The target is an endonuclease, an enzyme that cuts within a nucleic acid strand; the sequence here may be just one of its domains. The binder is a nanobody of 118 residues.

Target sequence: MKWHVYMLRCSDDTIYTGITTDLNRRVEEHNSSLKGAKYTRTRRPTELIYSEQHEDKSSASKREHEIKKFSRVQKLGLLK

Starting nanobody: QVQLVETGGGLVQPGGSLKLSCAASGSTSSINNMGWYRQAPGKQRELVATMSRRGVAASEDSVKGRFTISRDNAKNTVYLQMNSLKPEDTAVYYCNAQDFSNGVEHYWGQGTQVTVSS

The predicted pose of the binder on its target:
Amino acid sequence: MKWHVYMLRCSDDTIYTGITTDLNRRVEEHNSSLKGAKYTRTRRPTELIYSEQHEDKSSASKREHEIKKFSRVQKLGLLK
Amino acid sequence: QVQLVETGGGLVQPGGSLKLSCAASGSTSSINNMGWYRQAPGKQRELVATMSRRGVAASEDSVKGRFTISRDNAKNTVYLQMNSLKPEDTAVYYCNAQDFSNGVEHYWGQGTQVTVSS
Repeated sequence: MKWHVYMLRCSDDTIYTGITTDLNRRVEEHNSSLKGAKYTRTRRPTELIYSEQHEDKSSASKREHEIKKFSRVQKLGLLK
Repeated sequence: QVQLVETGGGLVQPGGSLKLSCAASGSTSSINNMGWYRQAPGKQRELVATMSRRGVAASEDSVKGRFTISRDNAKNTVYLQMNSLKPEDTAVYYCNAQDFSNGVEHYWGQGTQVTVSS
């Protein structure tokens, strides 16, 4: 089962980081439902700007934690 | 590679309506989200509305109730119906398509001007 670490650009130009097994479903949830995150619910629409694959949840979670510590410049530096 | 072509921009009076269209061609089978951005003079490009392949839509608060995004997956085309237009809606409107299959790729159209002025 593949995990994704991803970043969204929110409507207030802030960046949200998360993990999921299904990018399409998760982006839809952030944009349309209470199943998204409280943070993004008030900052819609959101745009997927980055993703990377991981083989398991543990690896994805460690990377998510690492990215959440990045400055905005460092986060934007991941985009290619 | 995906190419996007916008049509439907123009000059309208306040309170008027326009419908933008954007047709995608090329490697379109992998497109996930399509949407509309706009950029007014001196401002950053902002996401106006987006729609997933399954029809899940979101739009920014300032256009809710006035703008409607729709999508025809068979034609690889996204539309933006803009009603009750205001001078602050004046901008270049850009079509965007997103491919999530291998990282995230964004494709952009060249833009179409919308001017709301009396």

The site on the target combines a helical face (L23, N24, V27, E28, N31, S32), a loop (R44 to T46) and a strand (E47 to S51). Numbering runs sequentially along each chain, not by an antibody scheme.

At the start, the binder's CDR1 loop hydrogen-bonds to target N24 through N32. In CDR2, S52, R54 and V56 gather around target E28, while A58 lies against target N31 and P45. In CDR3, F100 covers target L23, N24 and L48, and V104 and H106 follow the target's strand. From the framework, Y37 hydrogen-bonds to target E47, and L47 rests on target P45.

All structures and effects on binding here are a model's plausible estimates, not measurements. Each step changes the working design, the best nanobody so far, and is compared with it.

## Step 1

What happens with N33G/G103E, in CDR1 and CDR3?

Prediction: The variant ranks far worse. N33 only grazes target V27, and G103 target S51, yet after the changes the model cannot place the binder reliably. Adding and removing glycine may alter the loops' shapes. The starting design stays.

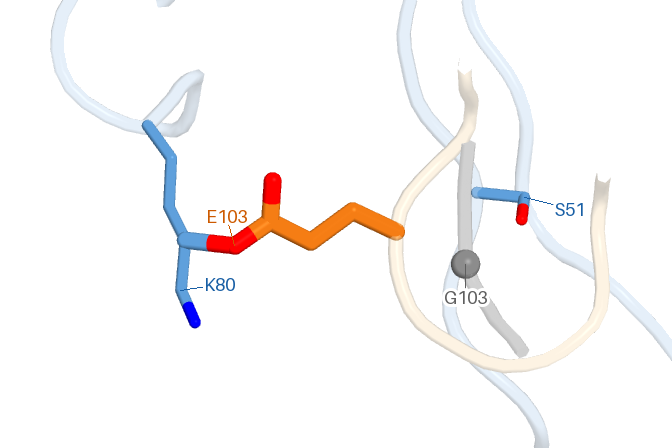
G103E near target S51 and K80, with the old side chain gray, the new one orange and target residues blue. Dashes in these pictures mark polar contacts in a single prediction; the text counts only contacts that most of the models share.

## Step 2

How does N33H/V56F/S59T/F100R, spanning all three loops, fare?

Prediction: It is expected to be a far weaker binder and is dropped. The binding mode becomes uncertain. Arginine brings a charge where F100 covers target L23 and L48, a plausible mismatch, though any of the other changes could contribute.

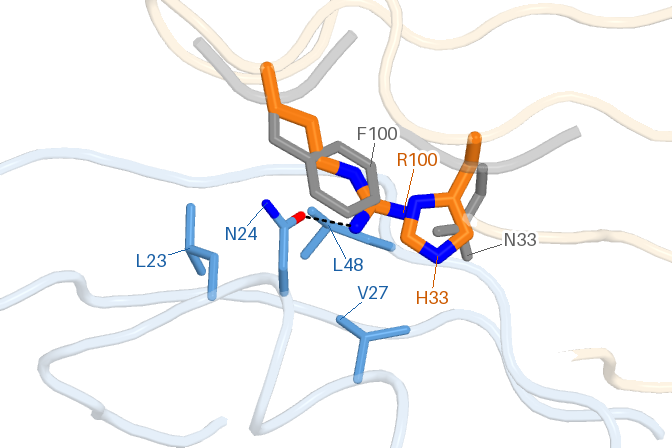
F100R and N33H with target L23, N24, V27 and L48.

## Step 3

What does N33F, in CDR1, do alone?

Prediction: The design ranks better. Where asparagine only brushes target V27, phenylalanine lies against both V27 and E28. The ring probably covers the valine and the nonpolar stem of the glutamate. N33F enters the working design.

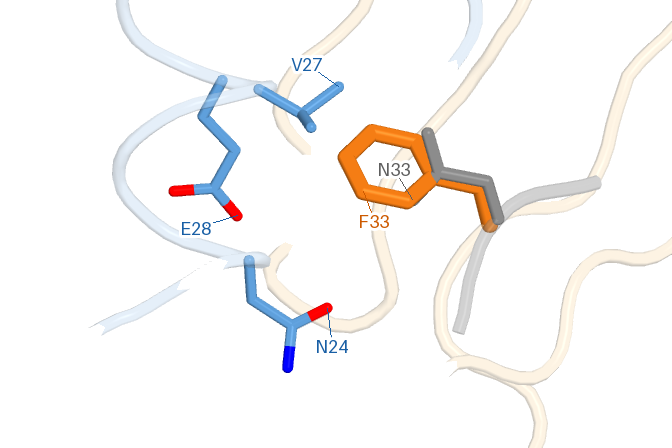
N33F beside target N24, V27 and E28.

## Step 4

What follows from F33M/F100V, which makes two aromatic loop residues aliphatic?

Prediction: A far weaker binder is expected, so both rings stay. F33 covers target V27 and E28, and F100 target L23 and L48; the variant has no dependable placement. Flexible methionine and short valine may fill these surfaces less well.

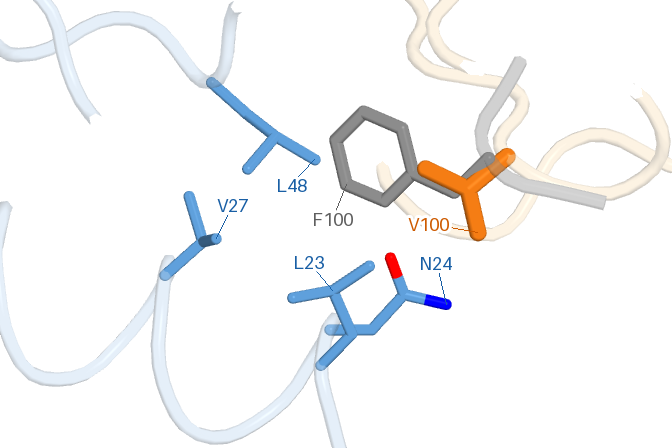
F100V with target L23, N24, V27 and L48.

## Step 5

How does the CDR3 pair Q98F/G103E compare?

Prediction: This pair ranks far worse and is discarded. Q98 sits at the fringe of target E47 and L48, and G103 at that of S51. Such faint contacts do not explain why the model loses a clear pose. G103E also appears in step 1, making it a suspect, but it is never tested alone.

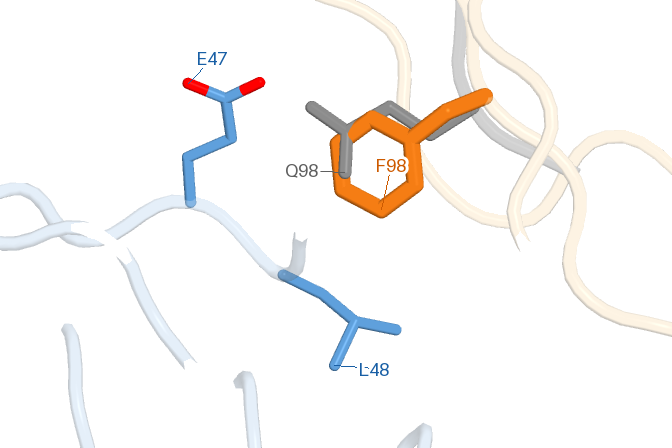
Q98F near target E47 and L48.

## Step 6

What is the effect of F100I, in CDR3?

Prediction: It ranks worse, and F100 stays. Isoleucine still meets target L23 and L48 and also touches N24. Elsewhere, however, binder F33 loses target E28, and binder H106 loses its hydrogen bond to the backbone of target L48. The branched side chain may seat the whole binder differently than a flat ring does.

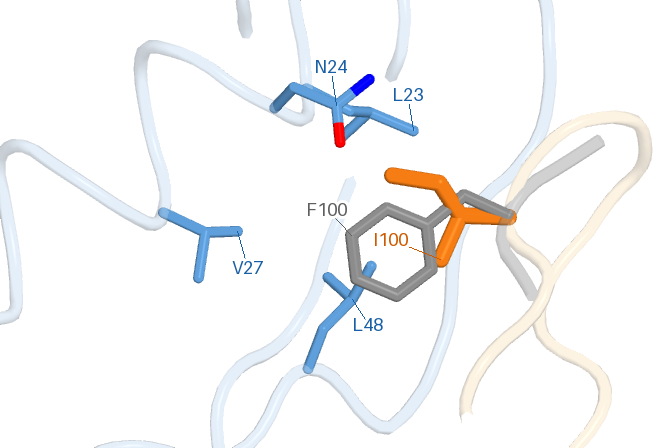
F100I among target L23, N24, V27 and L48.

## Step 7

Where does F100L/N102E, both in CDR3, lead?

Prediction: The result is expected to be a far weaker binder and is set aside. N102 just reaches target K80, so glutamate could in principle pair with it, but no reliable complex emerges. Losing the ring over target L23 and L48 may contribute, as in step 6.

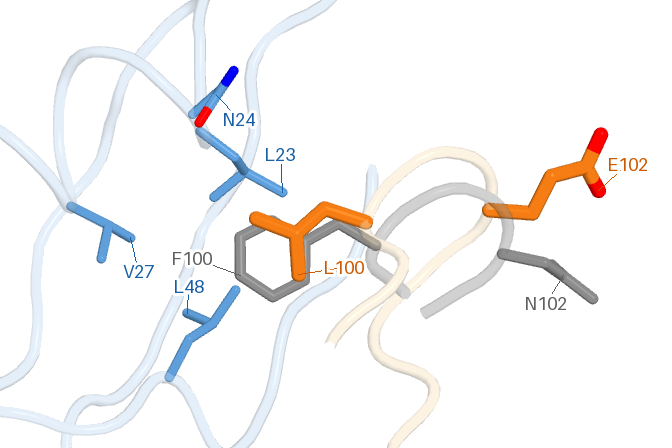
F100L and N102E, with target L23, N24, V27 and L48.

## Step 8

What about R54K/F100I, in CDR2 and CDR3?

Prediction: The variant ranks far worse and is not kept. I100 makes the same contacts as in step 6, and binder F33 again loses target E28. In addition, R54's salt bridge to E28 dwindles to a glancing touch from lysine. The larger drop suggests that R54K adds a cost here: keeping the charge does not preserve the interaction.

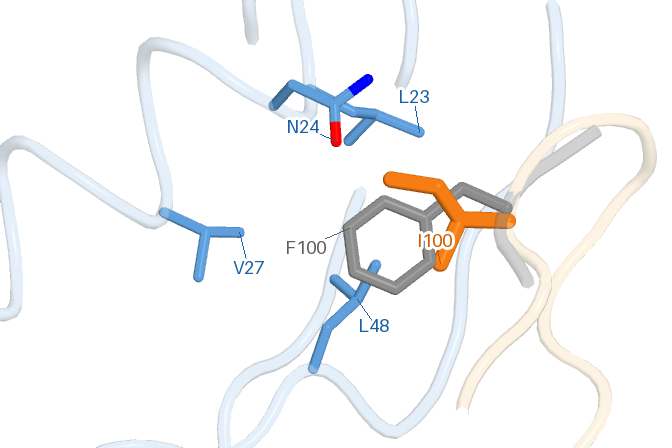
F100I with target L23, N24, V27 and L48.

## Step 9

How does V56R/F100Y, in CDR2 and CDR3, turn out?

Prediction: A stronger binder is expected, and both changes join the working design. Tyrosine keeps the ring on target L23 and L48 and also reaches N24 and V27. Arginine, like valine, lies against target E28; the charges are complementary, though no salt bridge appears. Either change could supply the gain.

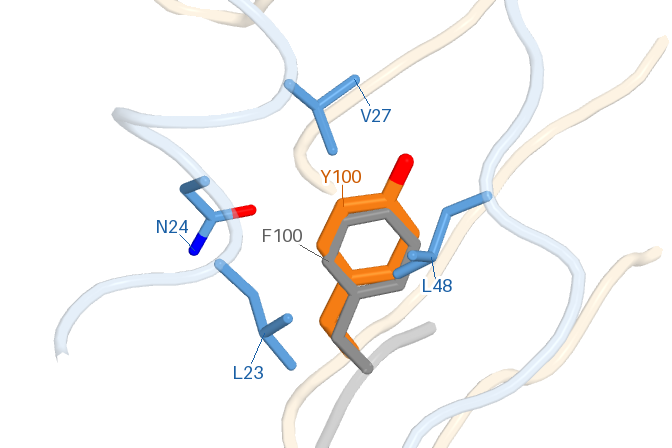
F100Y among target L23, N24, V27 and L48.

## Step 10

What comes of N32D/T50V/R54S/Y100F, across all three loops?

Prediction: It ranks far worse, leaving the working design as it is. The changes affect the hydrogen bond to target N24, a faint touch on N31 and P45, the salt bridge to E28 and the ring over L48. With no trustworthy pose, the cause cannot be singled out.

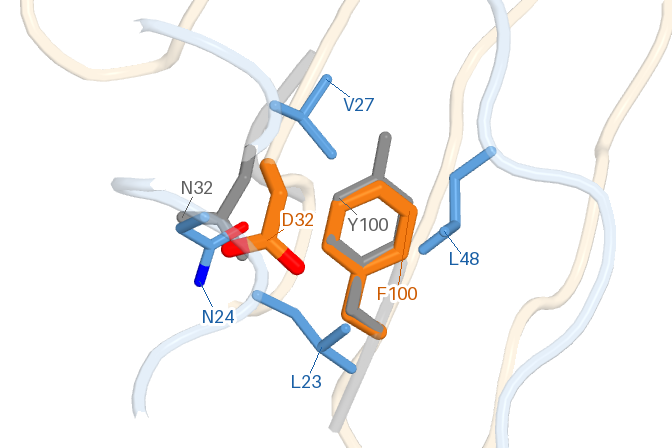
Y100F and N32D, laid onto the earlier design's pose, with target L23, N24, V27 and L48.

## Step 11

What does N32T do in CDR1?

Prediction: This design is expected to be a far weaker binder, so N32 stays. Threonine, like asparagine, rests against target N24 and hydrogen-bonds to it, so the contacts do not explain the drop. Its branching may suit the loop less well.

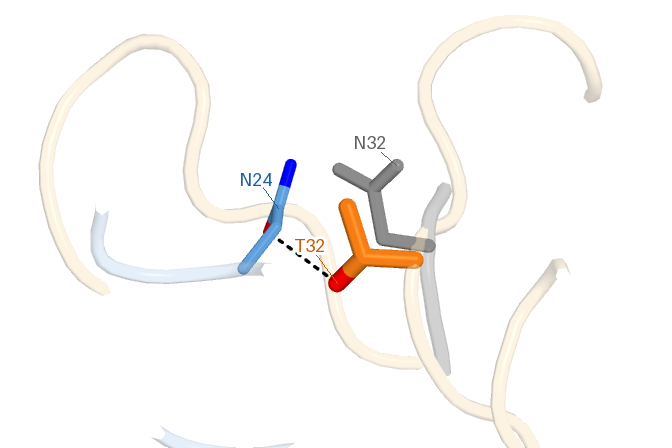
N32T beside target N24.

## Step 12

How does R54D/A58L/Q98A/Y100F, in CDR2 and CDR3, rank?

Prediction: Far worse, and none of it is kept. The model finds no convincing arrangement. Aspartate puts a negative charge near target E28, and leucine adds bulk where A58 meets target N31 and P45. Both are plausible liabilities, but neither is isolated.

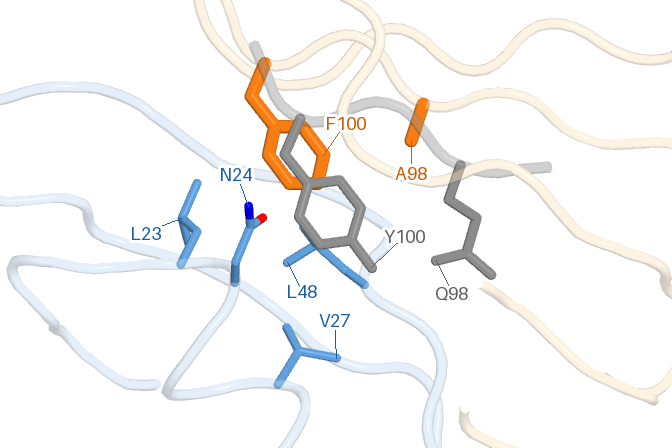
Y100F and Q98A with target L23, N24, V27 and L48.

## Step 13

What happens when N32Y/S52E/A58D/G103Y enlarges side chains in every loop?

Prediction: The variant ranks far worse and is dropped. Its position on the target is uncertain. S52E replaces a hydrogen-bond donor to target E28 with a like charge, and N32Y removes the amide that meets target N24. The added bulk at 58 and 103 may also matter.

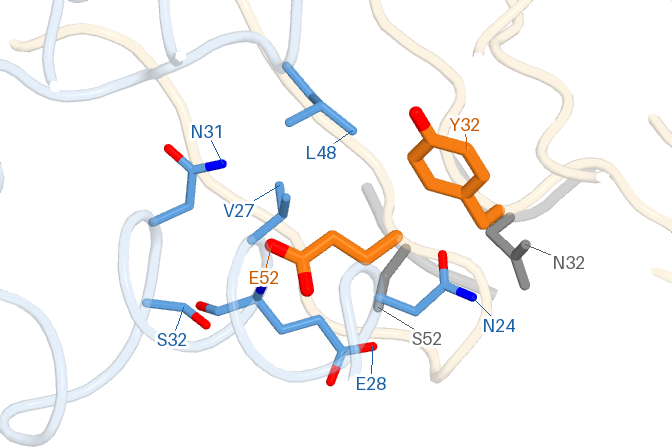
N32Y and S52E, laid onto the earlier design's pose, with target N24, V27, E28, N31 and S32.

## Step 14

What results from F33S/R54Y, in CDR1 and CDR2?

Prediction: It is expected to be a far weaker binder and is passed over. No clear pose remains. Serine is probably too small to cover target V27 as F33 does, and tyrosine cannot form R54's salt bridge, so two contacts with target E28 are disturbed together.

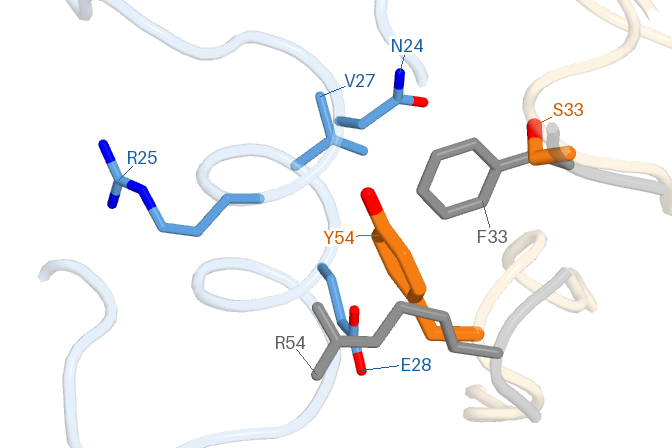
R54Y and F33S with target N24, R25, V27 and E28.

## Step 15

What does S59T, in CDR2, do alone?

Prediction: It ranks about the same and is not adopted. Serine skims target R44 and P45, threonine only P45, and the binder's framework residue E60 now rests on P45. This edge of the interface seems to accommodate the extra methyl group.

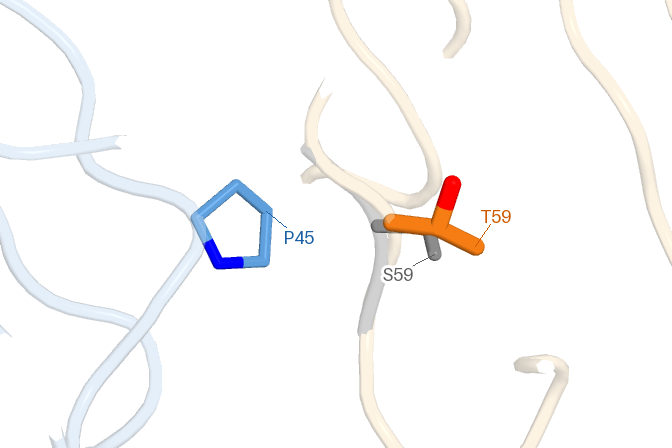
S59T near target P45.

## Step 16

How does A58Y, next door in CDR2, compare?

Prediction: The design ranks far worse, so A58 stays. Tyrosine keeps alanine's contacts with target N31 and P45 and even adds a hydrogen bond to N31. The contacts alone do not explain the loss; the ring may be too bulky between the target's helix and loop.

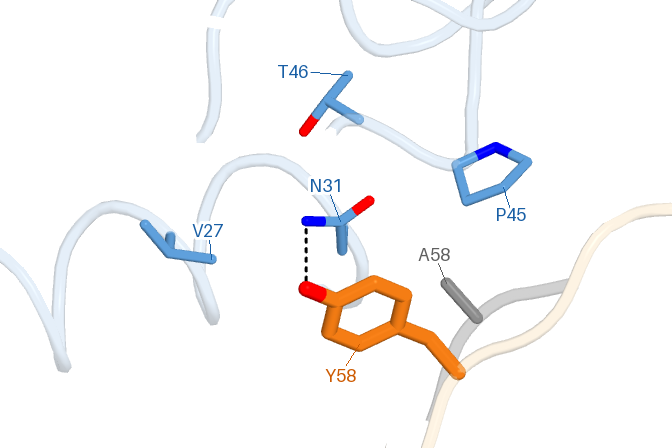
A58Y with target V27, N31, P45 and T46.

## Step 17

What about R54N/Y100L/V104Y/H106D, in CDR2 and CDR3?

Prediction: A far weaker binder is expected, and the working design stands. The variant cannot be placed with confidence. Besides losing the salt bridge and the ring at 100, it alters both CDR3 residues that follow the target's strand: V104 along L48 to S51, and H106 at E47 and L48. Aspartate may also repel target E47.

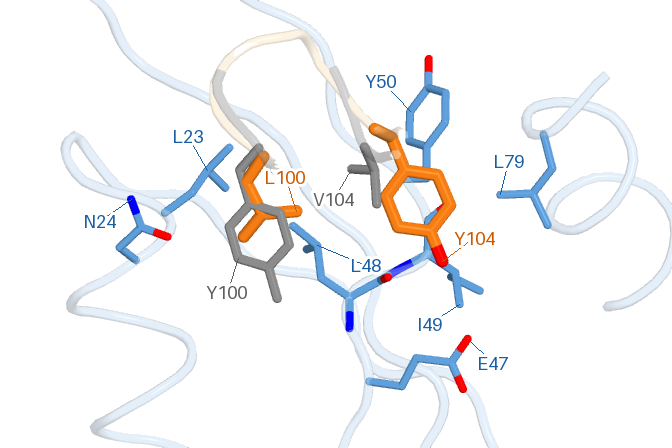
V104Y and Y100L, laid onto the earlier design's pose, with target L23, N24 and E47 to Y50.

## Step 18

How does R54S/A57T/S59T/E105Q, in CDR2 and CDR3, fare?

Prediction: It ranks better and becomes the working design. S54 hydrogen-bonds to target E28 in place of the salt bridge, so that bridge appears dispensable here. T57 stays at the margin of target N31 and S32, T59 at that of R44 and P45, and Q105 has no steady contact. Binder E60 again meets target P45, as in step 15, where it brings no gain. No single change can take the credit.

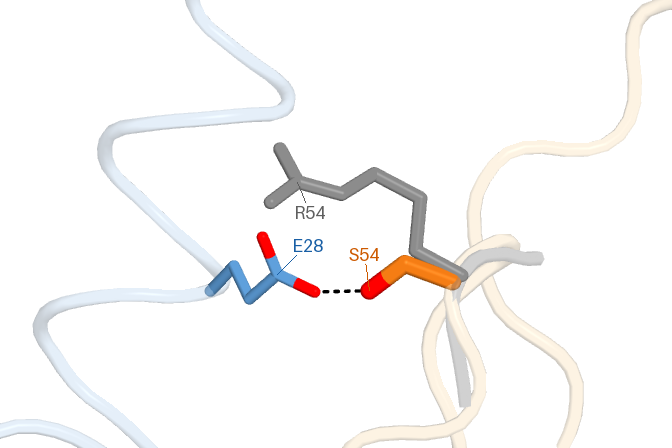
R54S beside target E28.

## The resulting design

The best design overall carries N33F/R54S/V56R/A57T/S59T/F100Y/E105Q. It ranks far better than the start, and its predicted interface is confident.

Final nanobody: QVQLVETGGGLVQPGGSLKLSCAASGSTSSINFMGWYRQAPGKQRELVATMSRSGRTATEDSVKGRFTISRDNAKNTVYLQMNSLKPEDTAVYYCNAQDYSNGVQHYWGQGTQVTVSS

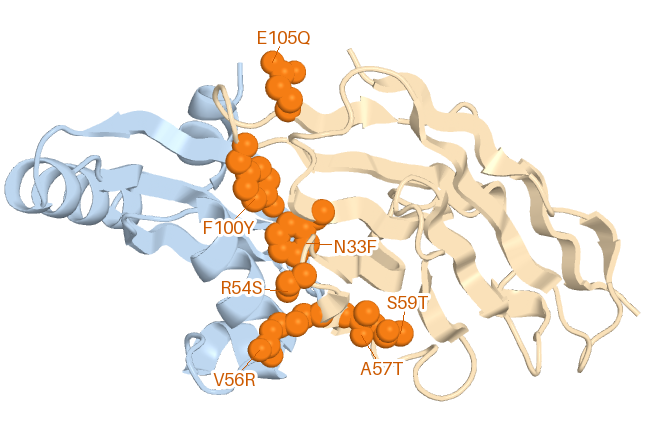
The final complex, with the target pale blue, the binder pale orange and side chains that differ from the start as orange spheres.

## What this target wants

The predictions favor aromatic rings on the target's nonpolar surface: phenylalanine at binder position 33 over V27 and E28, and tyrosine or phenylalanine at 100 over L23 and L48. They also favor asparagine at 32, facing target N24, and compact alanine at 58, against target N31 and P45.

Around target E28, the favored design offers hydrogen bonds from S52 and S54, with R56 lying against both E28 and target S32. It also retains V104 along the target's strand, H106 bonded to the backbone of target L48, Y37 bonded to target E47, and binder L47 on target P45. These last four are never varied alone, so their exact needs remain open.

The predictions argue against isoleucine at 100, threonine at 32 and tyrosine at 58. With less certainty, since these changes come only in combinations, they disfavor other nonaromatic residues at 33 or 100, lysine at 54, acidic residues facing target E28, and larger side chains replacing G103.